Side chain replacements in a minibinder against a Pasteurellaceae DNA polymerase

The target is a DNA-directed DNA polymerase from Pasteurellaceae, possibly just one domain of it.

Target sequence: MQLLDLLHPDHKLNYNRVIEVVEQSSIFTPFQWIDALLAGKVNRAKRILSGLQAEDIQPVILLRTLQRELLTILELTKPQQQVCIINALPIQQIKSEFDRLKIWQNRRPLFLTAVQRLTYQKLYEIIQELANIERLAKQEFSNNVWEKLADLSVKICS

Starting binder sequence: SKKEFAEEIIERFAEALEYLEKLREEGVDEEIYQALLKALFRLLVSFFFKEFPDAISEEDIELLMELEYNPDEKAIKKGIRLMKEKIIEYYERQ

The predicted pose of the binder on its target:
């Protein structure tokens, strides 16, 4: 909120002060956390998560946002045979799925990176763990939820 | 009240955007202007997700994610309008 106070019409703008706040600002949203996870950048993902916790972002938003993204990735890795574990769909089929799932052009490299790392079985386990974290969050909100999100971030990035 | 606080903060976002538009007219560096727009949009999203998580639908999250990629003045105005509409809707259910 410091930035919002600086951009107030009742105060003369101090240009250098505003630049300082913007450059030193770690204003994060859940969307940057998701992109770091897809890219496999574990240290950045943990740093963003710490920033989200410091801003008192509600964990339920992170859980909902991550679940939606993981289910999207799961569409790109579904098994094609009864007993076979299959990593990613063939590249030409993935490109077709990008259009169907309305994945933006600039995010597609992130999804390509993620599908090379996250097999169908790993995604299923992560989604199940996310559901357990969600259940815990509804019963008792604590720093344990944030710790579990950090642990899950490491698992997703591995 | 929390409703009155939220309405006040929404107005401050609108005023901040107006001030940024004035800075652009006065010739502030374009790269700095774009950085400020991005920061202001992220702050708006952060406030909304912090204070009103129960008012946000999955479609709202998807829209805000889309807008955050290239936040311009129109995106911030859409974000402000969305937040205002969702807060009104939320308190009507109370």
């Amino acid at each position: 909120m410091q930035l919002l106070d600086l951009l107030h019409p009742d105060h003369k703008l101090n240009y250098n002060r505003v630049i300082e706040v913007v450059e030193q600002s770690s204003i994060f949203t859940p969307f940057q956390w998701i992109d770091a996870l897809l890219a496999g950048k574990v240290n950045r993902a943990k740093r963003i998560l710490s920033g989200l916790q410091a801003e008192d972002i509600q964990p339920v938003i992170l859980l909902r946002t991550l679940q939606r993204e993981l289910l999207t990735i799961l569409e790109l890795t579904k098994p094609q045979q009864q007993v076979c574990i299959i990593n990613a769909l063939p590249i030409q089929q993935i490109k077709s799925e990008f259009d169907r799932l309305k994945i933006w052009q600039n995010r597609r490299p992130l999804f390509l990176t993620a599908v090379q790392r996250l097999t169908y079985q790993k995604l299923y386990e992560i989604i199940q763990e996310l559901a357990n974290i969600e259940r815990l969050a509804k019963q008792e909100f604590s720093n344990n939820v944030w710790e579990k999100l950090a642990d899950l971030s490491v698992k997703i990035c591995s | 009240s929390k409703k009155e606080f939220a309405e006040e903060i929404i107005e401050r976002f609108a005023e901040a955007l107006e001030y940024l538009e004035k800075l652009r007219e006065e010739g502030v560096d374009e790269e700095i202007y774009q950085a400020l727009l991005k920061a202001l949009f992220r702050l708006l999203v952060s406030f909304f997700f912090k204070e009103f998580p129960d008012a946000i639908s999955e479609e709202d999250i998807e829209l805000l994610m889309e807008l955050e990629y290239n936040p311009d003045e129109k995106a911030i105005k859409k974000g402000i309008r969305l937040m205002k509409e969702k807060i009104i809707e939320y308190y009507e259910r109370q």

All structures and outcomes here are predictions from a structural model, and none has been verified by measurement.

The first trial is V45K, in the binder's second helix, where valine rests against target T29 and F31. Compared with the starting design, this is computed to be strongly unfavorable. The model no longer places the binder reliably, so the lysine's contacts are unknown. A long, charged side chain probably fits poorly against that aromatic ring.

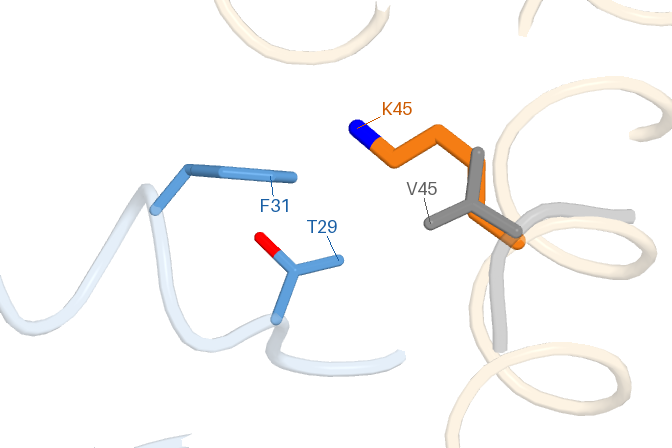
V45K beside target T29 and F31, with the old side chain in gray, the new one in orange and target residues in blue. Here and below, any dashes link polar atoms that lie close in one sampled model; the description keeps to bonds found in a majority of the models.

The second trial is E15D/A16L/E62A. In the first helix, E15 touches target P9 and A16 touches target L7, while E62 in the third helix only grazes target R68. The computed effect is neutral, so the starting design stays. The new leucine reaches target L6 and L13, but binder R12 loses its salt bridge to target D5 and hydrogen bonds to the target backbone instead. Gains and losses may simply cancel.

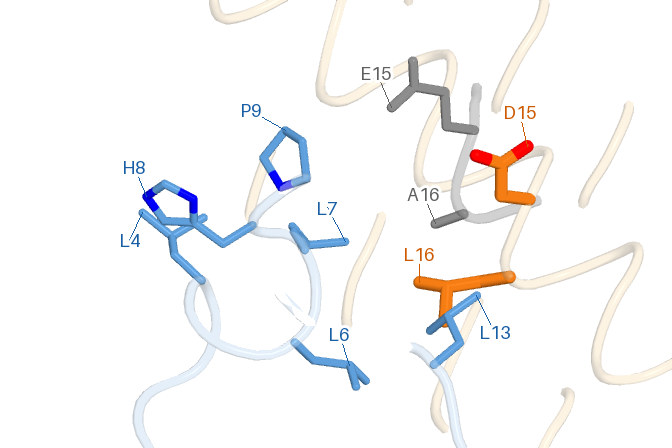
A16L and E15D near target L6, L7, P9 and L13.

Next comes L43W, at a second-helix leucine that contacts target M1 and L4. The replacement is computed to be unfavorable. Tryptophan keeps L4 and trades M1 for target I27, while binder L20, V28 and R42 each lose packing. The bulky ring may shift how the helices sit.

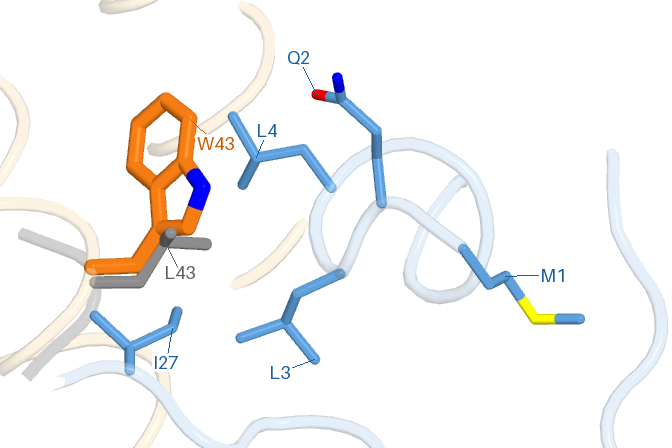
L43W among target M1, L4 and I27.

The fourth trial, E58I, replaces a third-helix glutamate that forms a salt bridge with target R64. It is computed to be unfavorable. Isoleucine lies against target R64 and R68 but cannot pair with their charges, which suggests that packing is a poor substitute for an acid here.

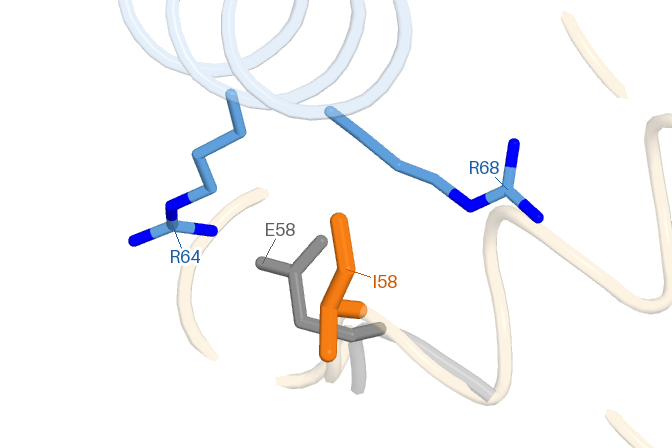
E58I beside target R64 and R68.

The fifth trial is R12L/R42L/M65D. Binder R12 pairs with target D5, R42 lies along target I27 and T29 and hydrogen bonds to Q32, and M65 touches target F31 and R107. Together the replacements are computed to be very unfavorable, and no dependable binding arrangement emerges. Removing polar partners and putting a charge near F31 could both hurt, but their effects cannot be separated.

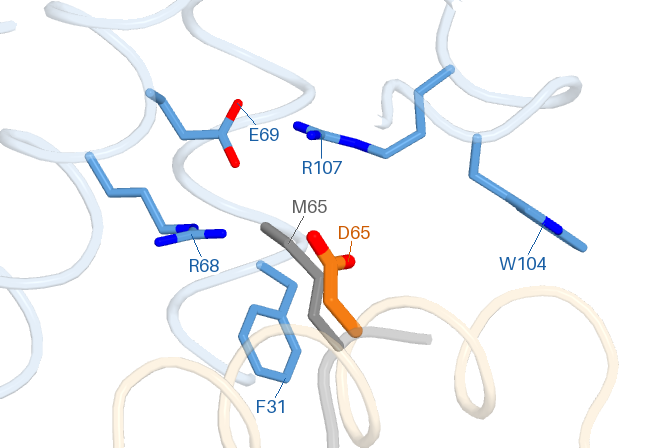
M65D with target F31, R68, E69, W104 and R107.

L64V shortens a third-helix leucine that sits against target F31. The computed result is strongly unfavorable. Valine still reaches F31, but the backbone hydrogen bond from binder P53 to target R64 disappears, as does binder L20's contact with target L7. The local contacts hardly explain so large an effect, though valine's branching near the backbone may disturb the helix.

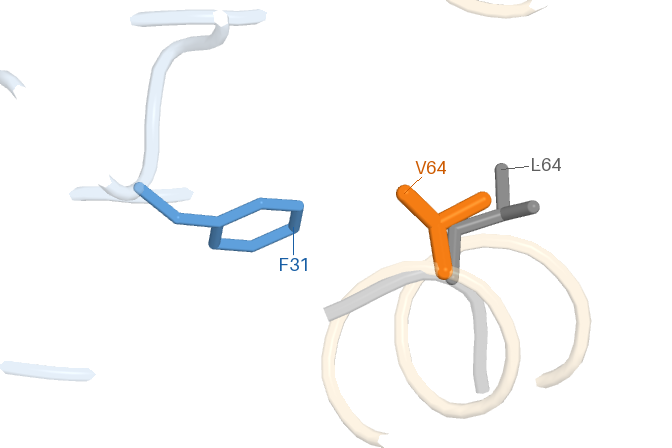
L64V next to target F31.

The seventh trial, R42A, trims the arginine that spans target I27, T29 and Q32. This is computed to be unfavorable. Alanine retains only I27, so the arginine's reach along this stretch of the target probably matters.

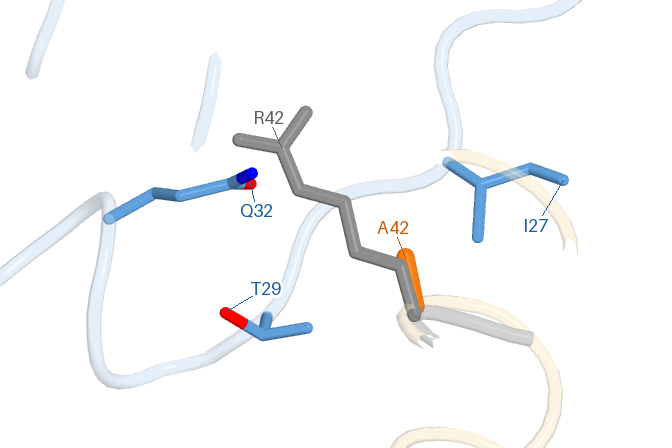
R42A with target I27, T29 and Q32.

Y19F removes the hydroxyl from a first-helix tyrosine that touches target L7 and L13 and hydrogen bonds to the L13 backbone. The effect is computed to be negligible, and the replacement is not kept. Phenylalanine contacts target L7, H8, P9 and L13, so the ring seems sufficient. Binder R42 also loses its hydrogen bond to target Q32, a caution against blaming that bond alone in other trials.

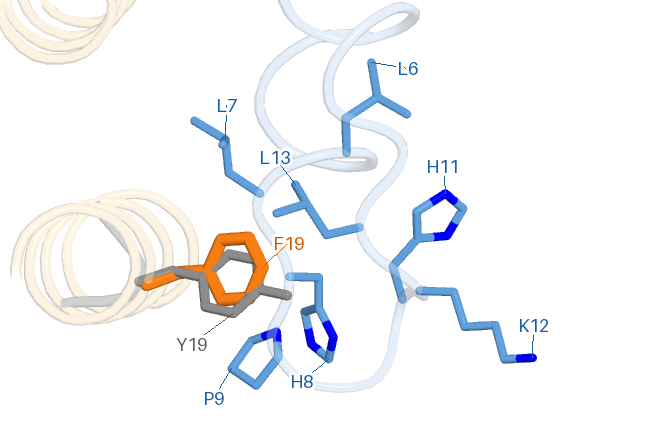
Y19F beside target L7, H8, P9 and L13.

The ninth trial is E68L, at a third-helix glutamate that hydrogen bonds to target T29 and lies against F31. It is computed to be highly unfavorable, leaving the binder's placement uncertain. Leucine could cover an aromatic ring but cannot accept a hydrogen bond, the likely problem.

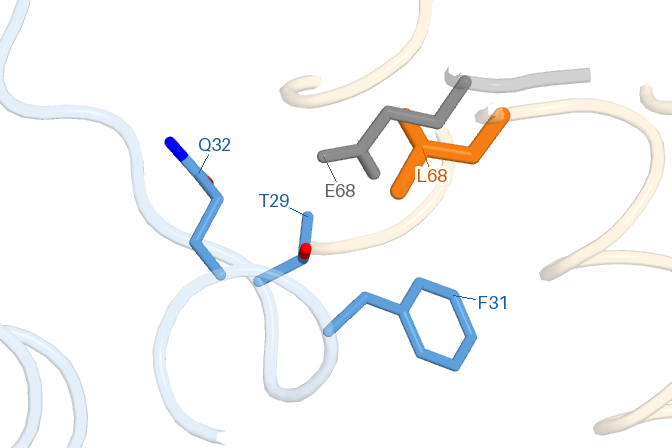
E68L near target T29, F31 and Q32.

S46A changes a second-helix serine that only brushes target F28, E55 and I57. The computed outcome is unfavorable. Alanine makes similarly faint contacts, while binder V28 leaves target Y15 and binder M65 leaves target R107. Nothing at position 46 itself clearly accounts for this.

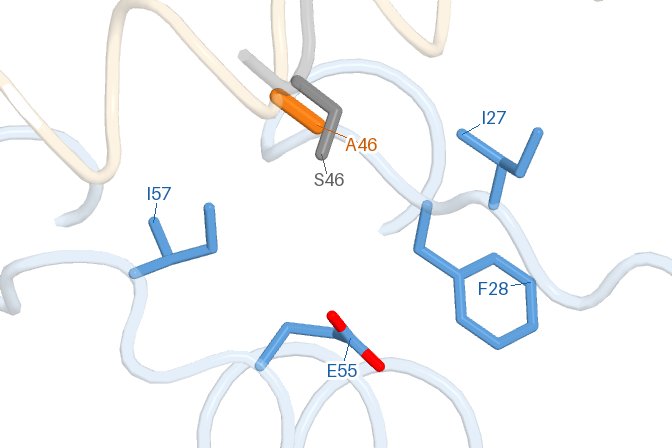
S46A near target F28, E55 and I57.

The eleventh trial is E58P/I61V/E66F, all in the third helix, where the original residues contact target R64, F31 and W104 respectively. The combination is computed to be strongly unfavorable. Valine and phenylalanine keep their partners, but proline makes no lasting contact, and binder I56 loses its backbone hydrogen bond to target R64. Weaker anchoring at R64 is plausible, though no replacement is tested alone.

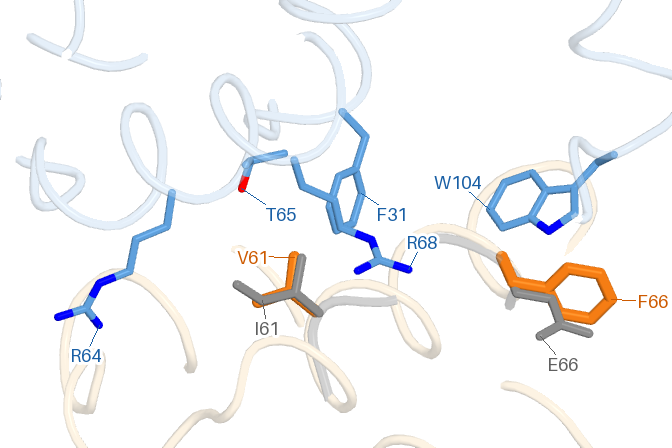
I61V and E66F with target F31, R64, T65, R68 and W104.

M65Y replaces the methionine touching target F31 and R107. This is computed to be favorable and becomes the best design so far. Tyrosine keeps those partners, adds target I34 and D35, and hydrogen bonds to D35 and R107. It probably suits this mixed surface because the ring covers the nonpolar part while the hydroxyl reaches the charged residues.

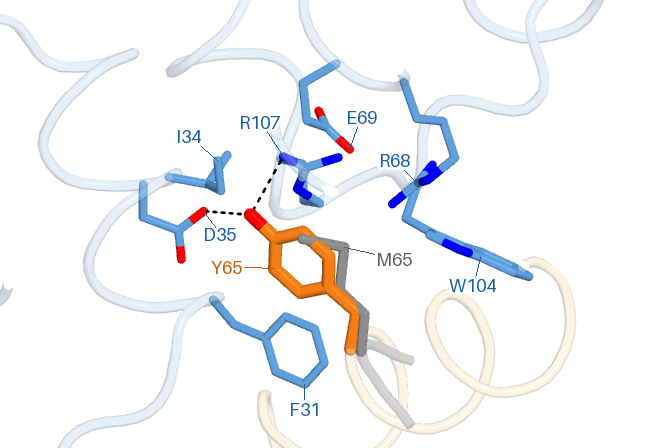
M65Y among target F31, I34, D35 and R107.

The thirteenth trial makes Y19L/R42L/L64A on the M65Y design. There, Y19 lies along target L7, H8, P9 and H11 with hydrogen bonds to their stretch of backbone, R42 touches target I27, T29 and Q32, and L64 touches target F31. Against the best design so far, the set is computed to be very unfavorable. Binder L19 has no persistent partner and L42 only skims the target, although A64 still meets F31. Lost coverage at several sites is the likely cause, in line with the earlier shortening of positions 42 and 64.

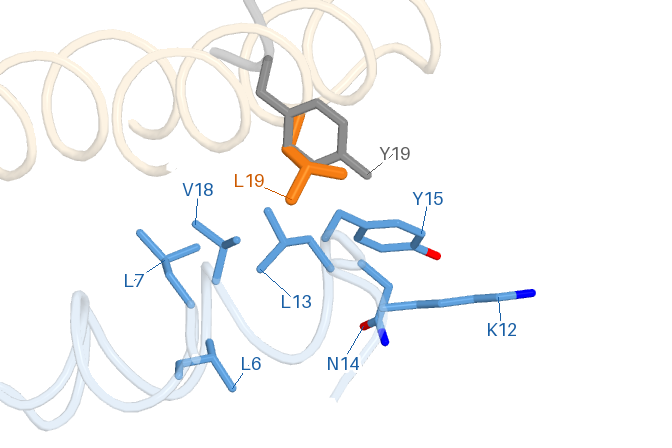
Y19L with target L6, L7, L13 and Y15.

Y19F/Y65Q/E68L alters that same Y19, the Y65 that hydrogen bonds to target D35 and R107, and the E68 that hydrogen bonds to target T29. The computed effect is large and unfavorable. Binder F19 keeps the ring contacts, Q65 keeps target F31 but bonds to target R68 and E69 instead, and L68 retains only F31. Since Y19F was neutral alone and E68L very costly, position 68 is a likely contributor, perhaps along with the loss of Y65.

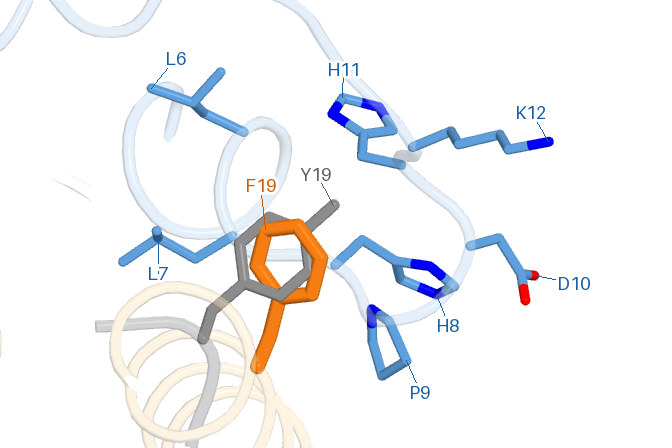
Y19F beside target L7, H8, P9 and H11.

The fifteenth trial is L43R/E58D/Y69Q. In the best design so far, L43 touches target L4, E58 pairs with target R64, and Y69 lies against target N106 and R107, hydrogen bonding to D35 and R107. This set is computed to be favorable, and all three are carried forward with M65Y. Binder R43 contacts target M1 and I27 and forms a salt bridge with E55. Binder D58 keeps the bridge to target R64 and touches R68, while Q69 rests on target W104 and hydrogen bonds to N106. Better polar pairing may explain the gain, but no single replacement can be credited.

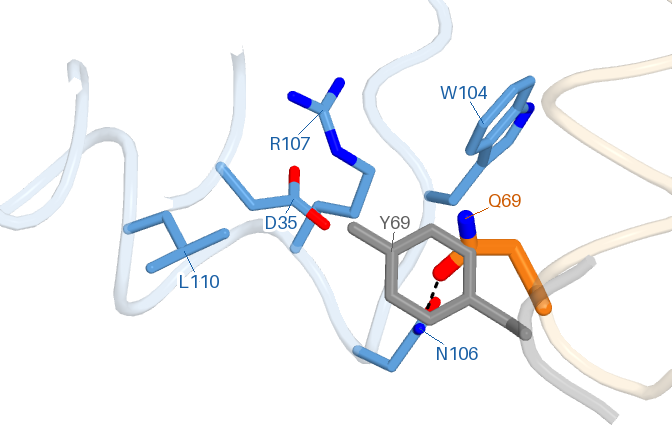
Y69Q near target D35, W104, N106 and R107.

Q69L then replaces the glutamine that touches target W104 and hydrogen bonds to N106. The change is computed to be unfavorable, so glutamine stays. Leucine contacts target W104, N106 and R107 without that bond, suggesting that a polar partner is worth more here than extra packing.

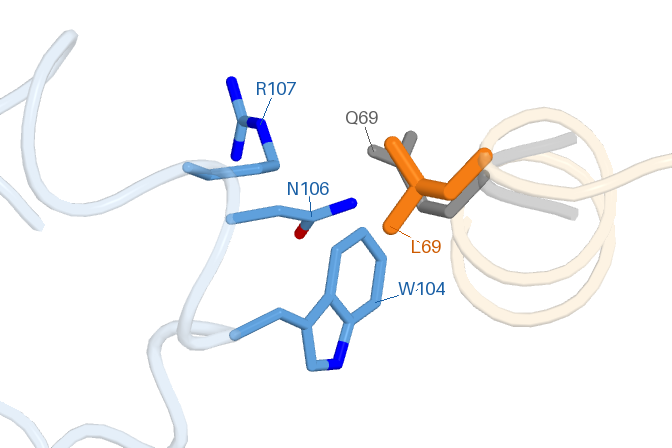
Q69L beside target W104, N106 and R107.

The seventeenth trial revisits Y19F, with the tyrosine now touching target L7, H8, P9 and L13 and hydrogen bonding to the H11 backbone. The computed effect is neutral, and tyrosine stays. Phenylalanine keeps the same packing partners, again implying that the hydroxyl adds little.

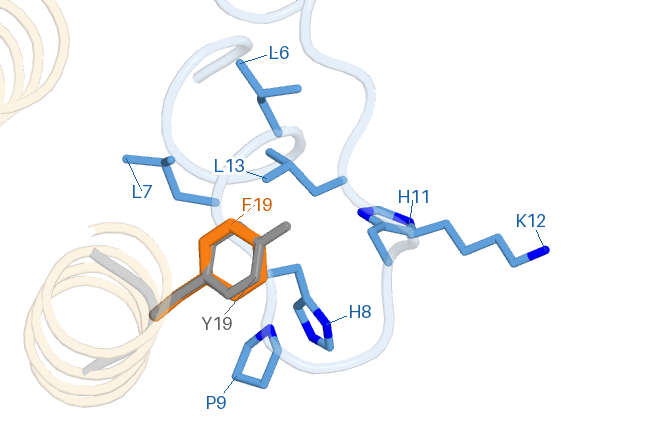
Y19F with target L7, H8, P9, H11 and L13.

The best design overall carries L43R/E58D/M65Y/Y69Q. It is computed to be much more favorable than the start, with a confidently predicted interface.

Final binder sequence: SKKEFAEEIIERFAEALEYLEKLREEGVDEEIYQALLKALFRRLVSFFFKEFPDAISDEDIELLYELEQNPDEKAIKKGIRLMKEKIIEYYERQ

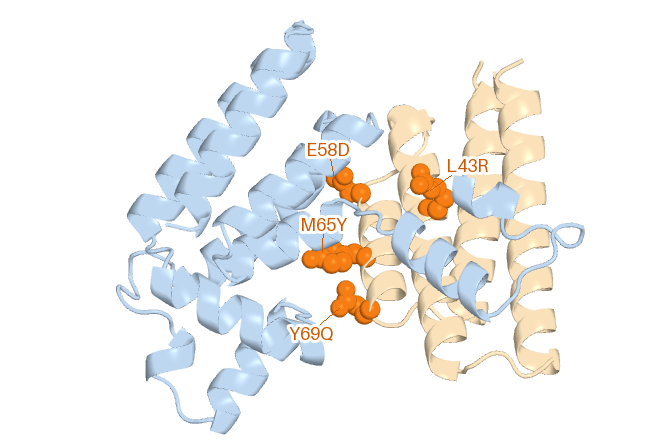
The final complex, with the target in pale blue, the binder in pale orange and the side chains that differ from the start as orange spheres.

The predictions favor a binder that covers the area around target F31 with nonpolar side chains, here V45, F49, I61 and L64, and matches the polar groups around it. That means tyrosine at binder position 65 for target D35 and R107, glutamate at 68 for target T29, and a long arginine at 42 along target I27 to Q32. They also favor an acid at 58 facing target R64 and glutamine over leucine at 69 beside target N106. Arginine at 43 pairs with target E55, though its benefit is seen only in combination. At 19, either tyrosine or phenylalanine serves against the target's L7 to L13 stretch.

The replacements to avoid, as far as the predictions go, are lysine at 45, tryptophan at 43, alanine at 46, shorter side chains at 42 or 64, and nonpolar substitutes for the polar residues at 58, 68 and 69.